# Side-chain substitutions in a minibinder against a DUF3368 protein

The target is a DUF3368 domain-containing protein from Bacteroidota, and the sequence used here may represent a single domain of it.

Target sequence: MRLKDKIVITDASCFITLDKIEGLNLLHSLYKQVITTPEIAAKFGKRLPAWVDVKSVLNRDLLYDYAETIDIGEASAMALATEISADLLIIDDAKARRFAKKLELNIIGTIGIILSAKLNGIIPAVKPYIIKIQQTNFRISDLLTSQILKEAGE

The starting design is a helical minibinder of 67 residues: SPVERFRRARAKARQVYEETGDADRYAQSLLDLAESLEDAREEDPEEADDLAEIYRDLMKELREVLQ

Predicted structure:
Amino acid sequence: MRLKDKIVITDASCFITLDKIEGLNLLHSLYKQVITTPEIAAKFGKRLPAWVDVKSVLNRDLLYDYAETIDIGEASAMALATEISADLLIIDDAKARRFAKKLELNIIGTIGIILSAKLNGIIPAVKPYIIKIQQTNFRISDLLTSQILKEAGE
Amino acid sequence: SPVERFRRARAKARQVYEETGDADRYAQSLLDLAESLEDAREEDPEEADDLAEIYRDLMKELREVLQ
Repeated sequence: MRLKDKIVITDASCFITLDKIEGLNLLHSLYKQVITTPEIAAKFGKRLPAWVDVKSVLNRDLLYDYAETIDIGEASAMALATEISADLLIIDDAKARRFAKKLELNIIGTIGIILSAKLNGIIPAVKPYIIKIQQTNFRISDLLTSQILKEAGE
Repeated sequence: SPVERFRRARAKARQVYEETGDADRYAQSLLDLAESLEDAREEDPEEADDLAEIYRDLMKELREVLQ
């Protein structure tokens, strides 16, 4: 399956981080359909791009079951991902990622989005984006950051 | 052991990549494993050298994928 054929559900942290680094259009370039939930849209707190679809979870029982373990926004993303069989779920929080893996959902993080953009020729280099991410509240390991910059061959 | 678990996880990620051709999924798997290895190296000084070797192999593979 090619990336542009993928339907993805994204969380608030990805929207916030990508918006801050002027990389929000990377999602539009990478994926056929970018979906979020009303719960996540509320957490983002800004107007979403017109190309983002907002879909409500129909299985409210499943949503509330998940919300016993993780926050309501993350629970809504996972319930929707299960409900529509989304190709990919964008999640950065470590606890939420562990939960998603137990559900056998395919996940990617914000750093993975940057790498995917490089792999697919959307951006020529990852370094400018990683540097910008380091200037935000987004937390990545200093060791992993240094290794990504080294391995990018830039 | 942690070493054996990480070696199996890497092999599984590689197998999935060979079956699917999904480089983006593979890159994300390598990132996830690298983060887990950083945590494991801090928690297990007795196996730290073996874990560091696996970490270097993962980062080499990530470079190859990104090229």

The target's site has a hydrophobic center that includes Ile111, Leu115, Leu144 and Ile148, all on helices. A loop running from Asn106 to Gly109 offers both nonpolar side chains and backbone groups able to form hydrogen bonds. The site also contains the polar Tyr31 and Ser116, the positively charged Lys6, Arg97 and Lys101, and the negatively charged Glu151. The binder faces it mainly with helices 2 and 3.

All structures and binding effects here are computed predictions, and experiments might show something different. Each candidate is made from, and compared with, the template, meaning the best design so far.

## 1. Asp24→Gln

Asp24→Gln, near the start of binder helix 2, is computed to be roughly neutral. The aspartate rests against target Leu3 and Ser116 and hydrogen-bonds to Ser116 and Asn120. Glutamine, longer and uncharged, exchanges the Asn120 bond for one to target Tyr31 and also reaches Ile108. The gains and losses appear to balance, and the starting design remains the template.

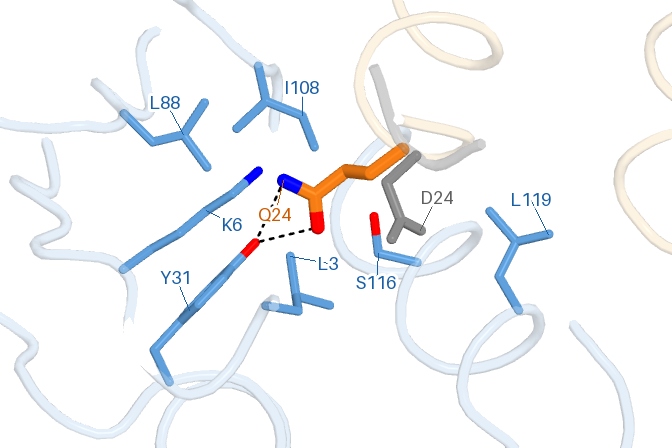
Binder Asp24→Gln, with the old side chain in gray, the new one in orange, and target residues including Leu3, Tyr31, Ile108 and Ser116 in blue. The close-ups each come from a single predicted structure, whose polar contacts are dashed; some don't hold up in repeat predictions, and the text doesn't count them.

## 2. Arg25→Glu/Tyr55→Val/Leu66→Trp

The combination Arg25→Glu/Tyr55→Val/Leu66→Trp is computed to be unfavorable. In the template, Arg25 on helix 2 only grazes target Asn106. On helix 3, Tyr55 lies against target Leu143 and Gln147, and Leu66 against target Leu115 and Leu119. The candidate cannot be placed reliably on the target, so its contacts are unknown. Valine may be too short or tryptophan too bulky, but no single substitution can be blamed.

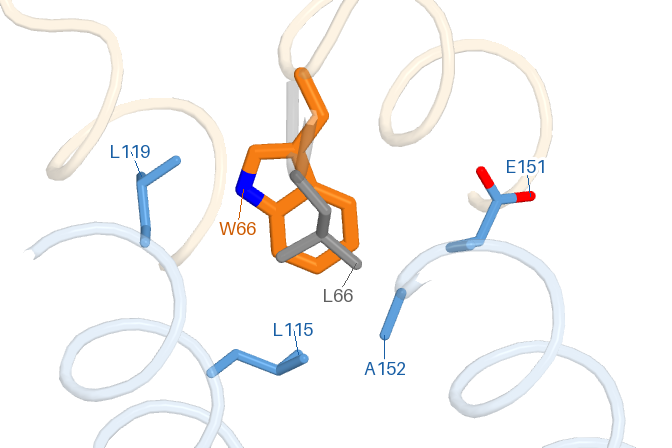
Binder Leu66→Trp with target Leu115, Leu119, Glu151 and Ala152.

## 3. Leu31→Phe

In the middle of helix 2, Leu31→Phe is computed to be unfavorable. The leucine occupies the hydrophobic center, among target Ile111, Leu115, Leu144 and Ile148. With phenylalanine, no dependable binding arrangement emerges. Both residues are nonpolar, so shape is the likely problem: a broad, rigid ring may not fit where a compact, branched chain does.

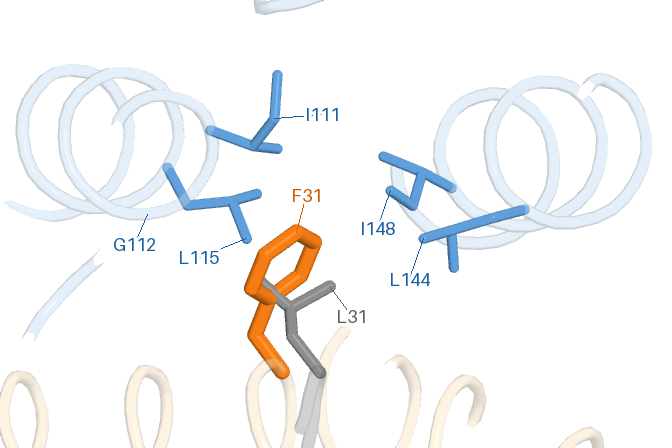
Binder Leu31→Phe among target Ile111, Gly112, Leu115, Leu144 and Ile148.

## 4. Gln28→Ile

Gln28→Ile, one turn earlier on helix 2, is computed to be unfavorable. Glutamine leans on target Ile108 and hydrogen-bonds to the backbone of Gly109. The candidate's placement is uncertain, but an isoleucine side chain cannot form that bond. Covering a backbone polar group without giving it a partner generally costs energy, which may be the difficulty here.

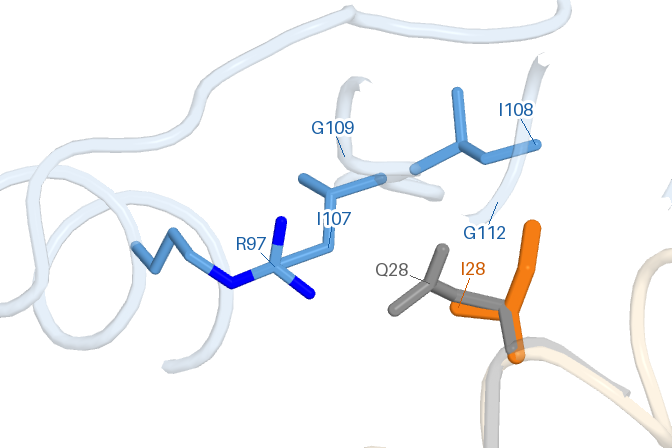
Binder Gln28→Ile, overlaid on the template's pose, near target Arg97, Ile108 and Gly109.

## 5. Met59→Tyr

On helix 3, the computed effect of Met59→Tyr is unfavorable. The flexible methionine lies along target Leu144, Gln147 and Glu151. A stiff aromatic ring may be unable to follow that helical surface, although the predicted complex is too uncertain to show it.

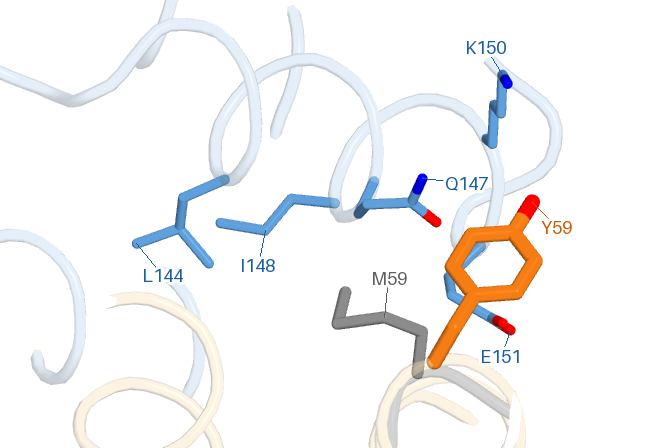
Binder Met59→Tyr beside target Leu144, Gln147, Ile148 and Glu151.

## 6. Leu31→Met

Leu31→Met is computed to be unfavorable. Leucine's seat among target Ile111, Leu115, Leu144 and Ile148 gives way to a poorly defined complex. Methionine is hydrophobic and adaptable, so ring rigidity cannot explain every loss at this position. Together with the phenylalanine result, this suggests a preference for leucine's particular length and branching.

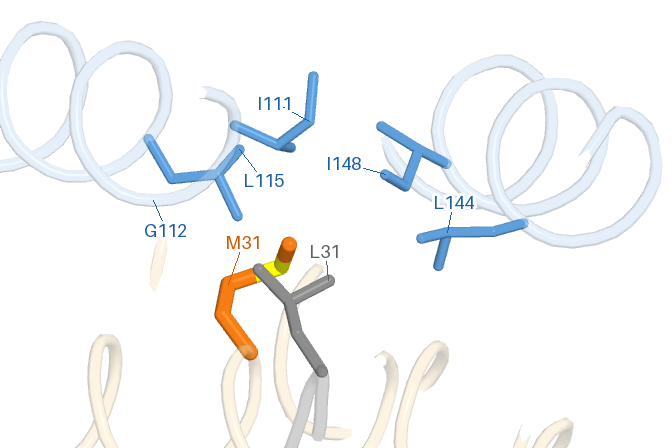
Binder Leu31→Met with target Ile111, Leu115, Leu144 and Ile148.

## 7. Asp32→His

The helix 2 substitution Asp32→His is computed to be unfavorable. Aspartate forms salt bridges with target Arg97 and Lys101. Histidine offers no negative charge to this basic patch, which plausibly contributes to the loss, though its own contacts cannot be assigned with confidence.

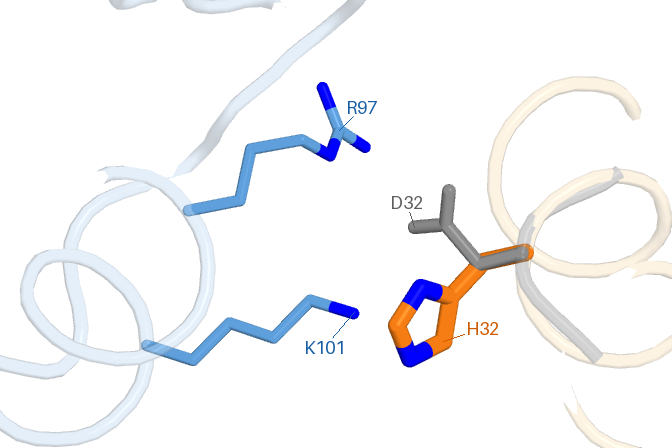
Binder Asp32→His, overlaid on the template's pose, with target Arg97 and Lys101.

## 8. Asp32→Tyr

At the same position, Asp32→Tyr is computed to be unfavorable. An aromatic ring can sometimes pair with arginine or lysine through a cation–π interaction, but no trustworthy arrangement appears here. Tyrosine is probably a bulky and inadequate replacement for the salt bridges to target Arg97 and Lys101.

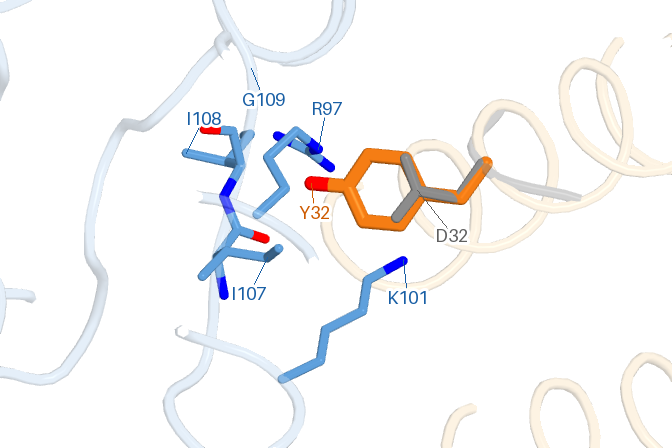
Binder Asp32→Tyr, overlaid on the template's pose, near target Arg97, Lys101 and Ile107 to Gly109.

## 9. Asp24→His

For Asp24→His, the computed outcome is unfavorable. The template's aspartate hydrogen-bonds to target Ser116 and Asn120, whereas the histidine candidate has no well-defined position on the target. Uncharged glutamine is tolerated here, so loss of charge alone is an unlikely cause. The ring may instead hold its polar atoms at unsuitable angles.

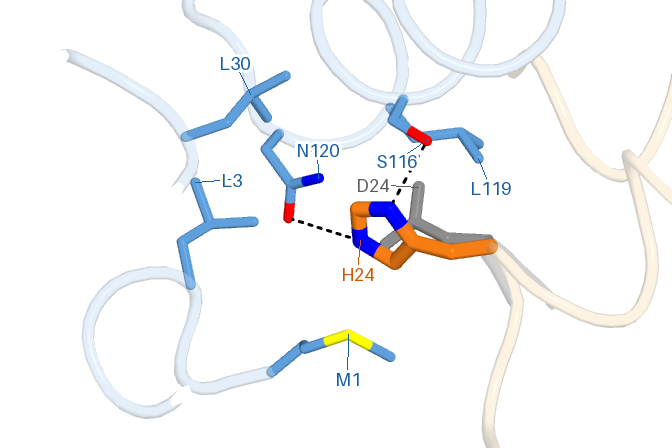
Binder Asp24→His near target Leu3, Leu30, Ser116, Leu119 and Asn120.

## 10. Asp32→Glu

Asp32→Glu is computed to be unfavorable. Glutamate keeps the charge that pairs with target Arg97 and Lys101 and adds only a methylene group, yet the binding mode becomes uncertain. Read alongside histidine and tyrosine, this suggests that the position needs a carboxylate at aspartate's short reach.

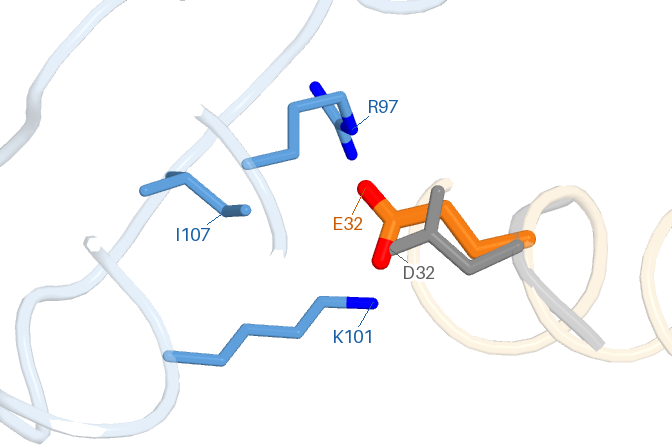
Binder Asp32→Glu, overlaid on the template's pose, with target Arg97, Lys101 and Ile107.

## 11. Leu31→Phe/Glu35→Tyr/Arg63→Tyr

Together, Leu31→Phe/Glu35→Tyr/Arg63→Tyr are computed to be unfavorable. In the template, Glu35 on helix 2 touches target Leu144, and Arg63 on helix 3 forms a salt bridge with target Glu151, which tyrosine cannot reproduce. The new interface is unresolved. Because Leu31→Phe is already unfavorable alone, the result says little about either tyrosine, except that the pair does not rescue it.

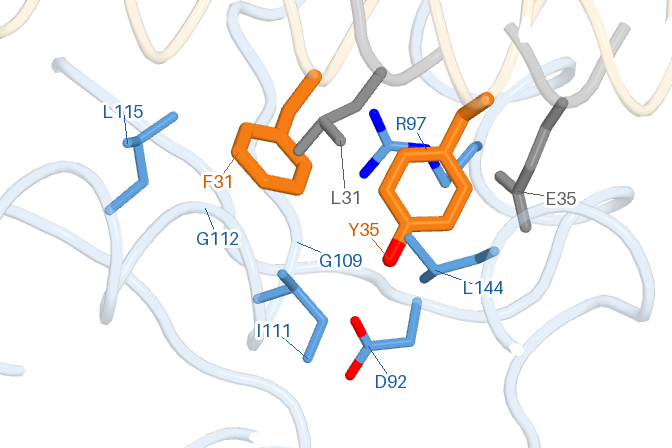
Binder Leu31→Phe/Glu35→Tyr with target residues including Arg97, Ile111, Leu115 and Leu144.

## 12. Gln28→Met

Gln28→Met is computed to be unfavorable. Methionine resembles glutamine in size and might still cover target Ile108, but it lacks the amide that bonds to the backbone of target Gly109. No reliable geometry is available to check this. Still, the losses with both isoleucine and methionine point to a need for a polar group.

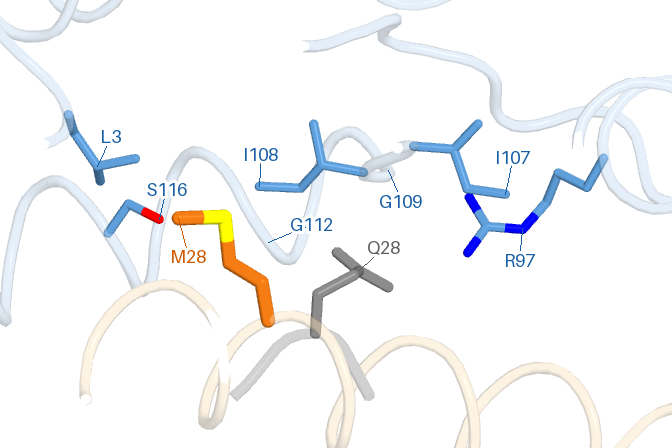
Binder Gln28→Met near target Arg97, Ile107, Ile108 and Gly109.

## 13. Tyr26→Arg

On helix 2, Tyr26→Arg is computed to be strongly favorable, and this candidate becomes the template. Tyrosine has no persistent contact with the target, while arginine lies against target Leu119, as binder Ala23 now does too.

Other contacts rearrange. Binder Asp24 gains a salt bridge with target Lys6 and a hydrogen bond to Tyr31, giving up its packing against Ser116 and its bond to Asn120. Binder Glu38 loses its bond to target Ser141. The benefit may come from better seating of the start of helix 2, since arginine's own contact hardly explains so large a change.

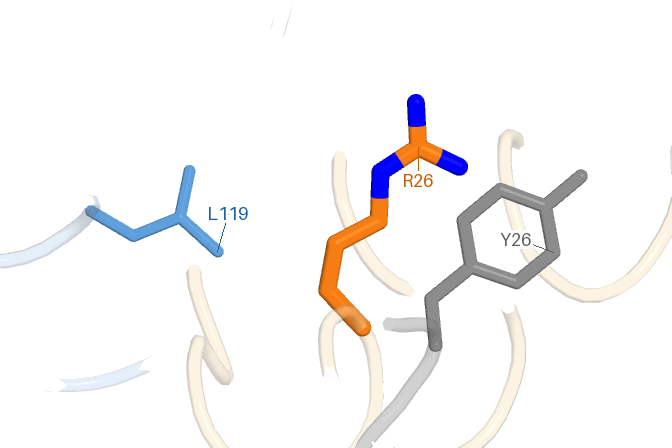
Binder Tyr26→Arg beside target Leu119.

## 14. Ala23→Pro/Asp24→Glu/Gln28→Ile

Against the new template, Ala23→Pro/Asp24→Glu/Gln28→Ile is computed to be strongly unfavorable. Proline only brushes target Leu119, where alanine sat against it. Glu24 bonds to target Ser116 and Asn120 but lacks aspartate's links to Lys6 and Tyr31. Ile28 still touches target Ile108, without the bond to the Gly109 backbone.

The whole binder shifts, separating its Asp22, Arg26 and Ala27 from target Lys6, Leu119 and Gly112, respectively. New contacts, including a salt bridge from binder Glu35 to target Arg97, apparently do not compensate. Gln28→Ile is a suspect, given its earlier result alone, but the contributions cannot be separated.

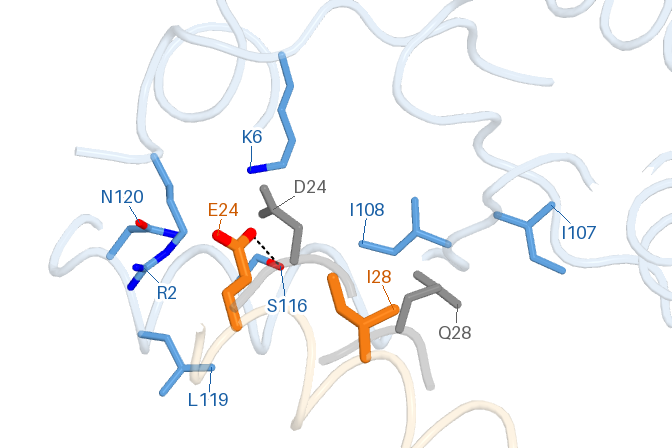
Binder Asp24→Glu/Gln28→Ile, with the template overlaid on the new pose, near target Lys6, Ile108, Ser116 and Asn120.

## 15. Ala27→Ile

Ala27→Ile, on helix 2, is computed to be favorable and joins Arg26 in the template. Both side chains contact target Gly112, Leu115 and Ser116. Glycine leaves a shallow hollow on a helix surface, and the larger isoleucine may fill it better.

Binder Arg25 now packs against and hydrogen-bonds to target Asn106, and binder Glu38 recovers its bond to target Ser141. Meanwhile, binder Ala23 and Arg26 leave target Leu119, and binder Leu66 leaves target Val126. Arginine's direct contact therefore seems dispensable.

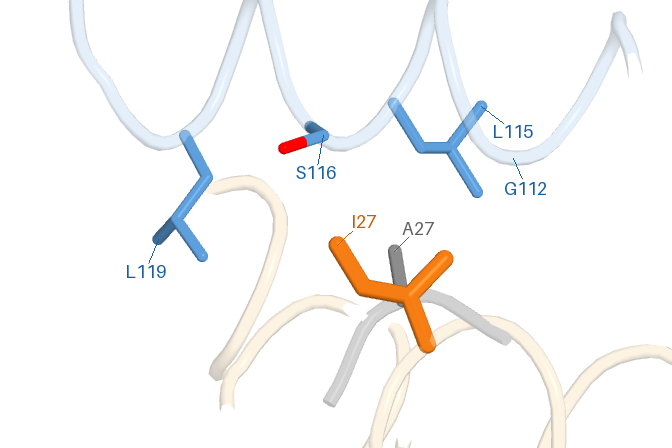
Binder Ala27→Ile with target Gly112, Leu115, Ser116 and Leu119.

## 16. Ala9→Gly/Asp24→Gln/Gln28→Asp

Ala9→Gly/Asp24→Gln/Gln28→Asp is computed to be favorable, and all three substitutions are carried forward. Asp28 preserves the contact with target Ile108 and the bond to the Gly109 backbone, while adding packing against Ile107 and a salt bridge with Arg97. Gln24 replaces the salt bridge to target Lys6 with a hydrogen bond and keeps the bonds to Tyr31 and Ser116. Position 9, on helix 1, has no lasting target contact before or after.

Elsewhere, binder Leu31 trades target Leu144 for Ile148, binder Tyr55 gains target Leu143, and binder Ile27 loses target Gly112 and Ser116. The new charge pair at position 28 is an attractive explanation, especially as Asp24→Gln is neutral in the starting design, but no candidate isolates it.

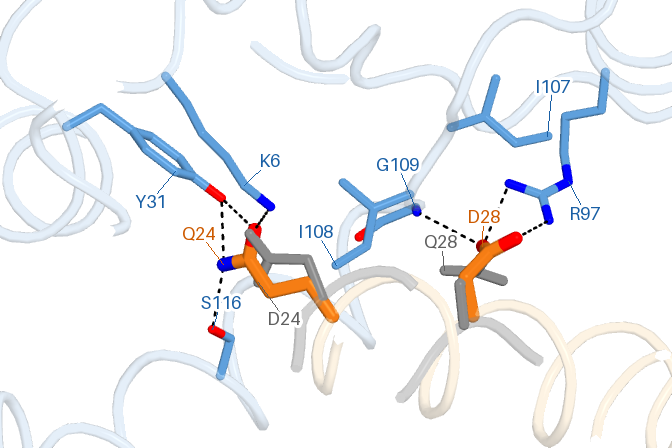
Binder Asp24→Gln/Gln28→Asp with target Lys6, Tyr31, Arg97, Ile107 to Gly109 and Ser116.

## The resulting design

The best design overall is candidate 16, which carries Ala9→Gly/Asp24→Gln/Tyr26→Arg/Ala27→Ile/Gln28→Asp. It is computed to be far more favorable than the starting design, and its interface is predicted with confidence.

Final sequence: SPVERFRRGRAKARQVYEETGDAQRRIDSLLDLAESLEDAREEDPEEADDLAEIYRDLMKELREVLQ

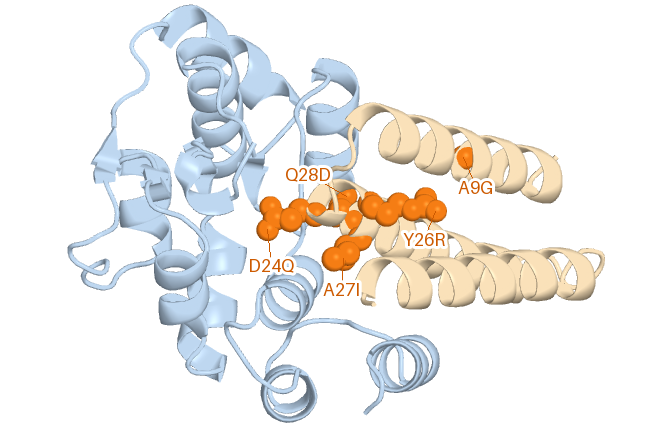
The whole final complex, with the target in pale blue, the binder in pale orange, and side chains that differ from the start as orange spheres.

## What this target wants from a binder

The predictions favor a closely fitted hydrophobic center on binder helix 2. Leucine at position 31 suits target Ile111, Leu115 and Ile148, and isoleucine is preferred to alanine at 27, beside target Leu115. On helix 3, Tyr55, Met59, Leu62 and Leu66 extend the modelled packing, and Arg63 pairs with target Glu151, though only Met59 is tested alone.

Around this center, the predictions favor polar side chains of particular lengths. Position 24 accepts aspartate or glutamine facing target Lys6, Tyr31 and Ser116. Position 28 calls for a hydrogen-bond partner for the target's Gly109 backbone, with aspartate also reaching Arg97. Position 32 prefers aspartate for target Arg97 and Lys101. Arginine is strongly favored over tyrosine at 26, possibly through an indirect effect.

The predictions argue against phenylalanine or methionine at 31, nonpolar side chains at 28, histidine at 24, tyrosine at 59, and histidine, tyrosine or even glutamate at 32. At this site, they favor side chains that match the target in reach and shape as well as in charge or hydrophobicity.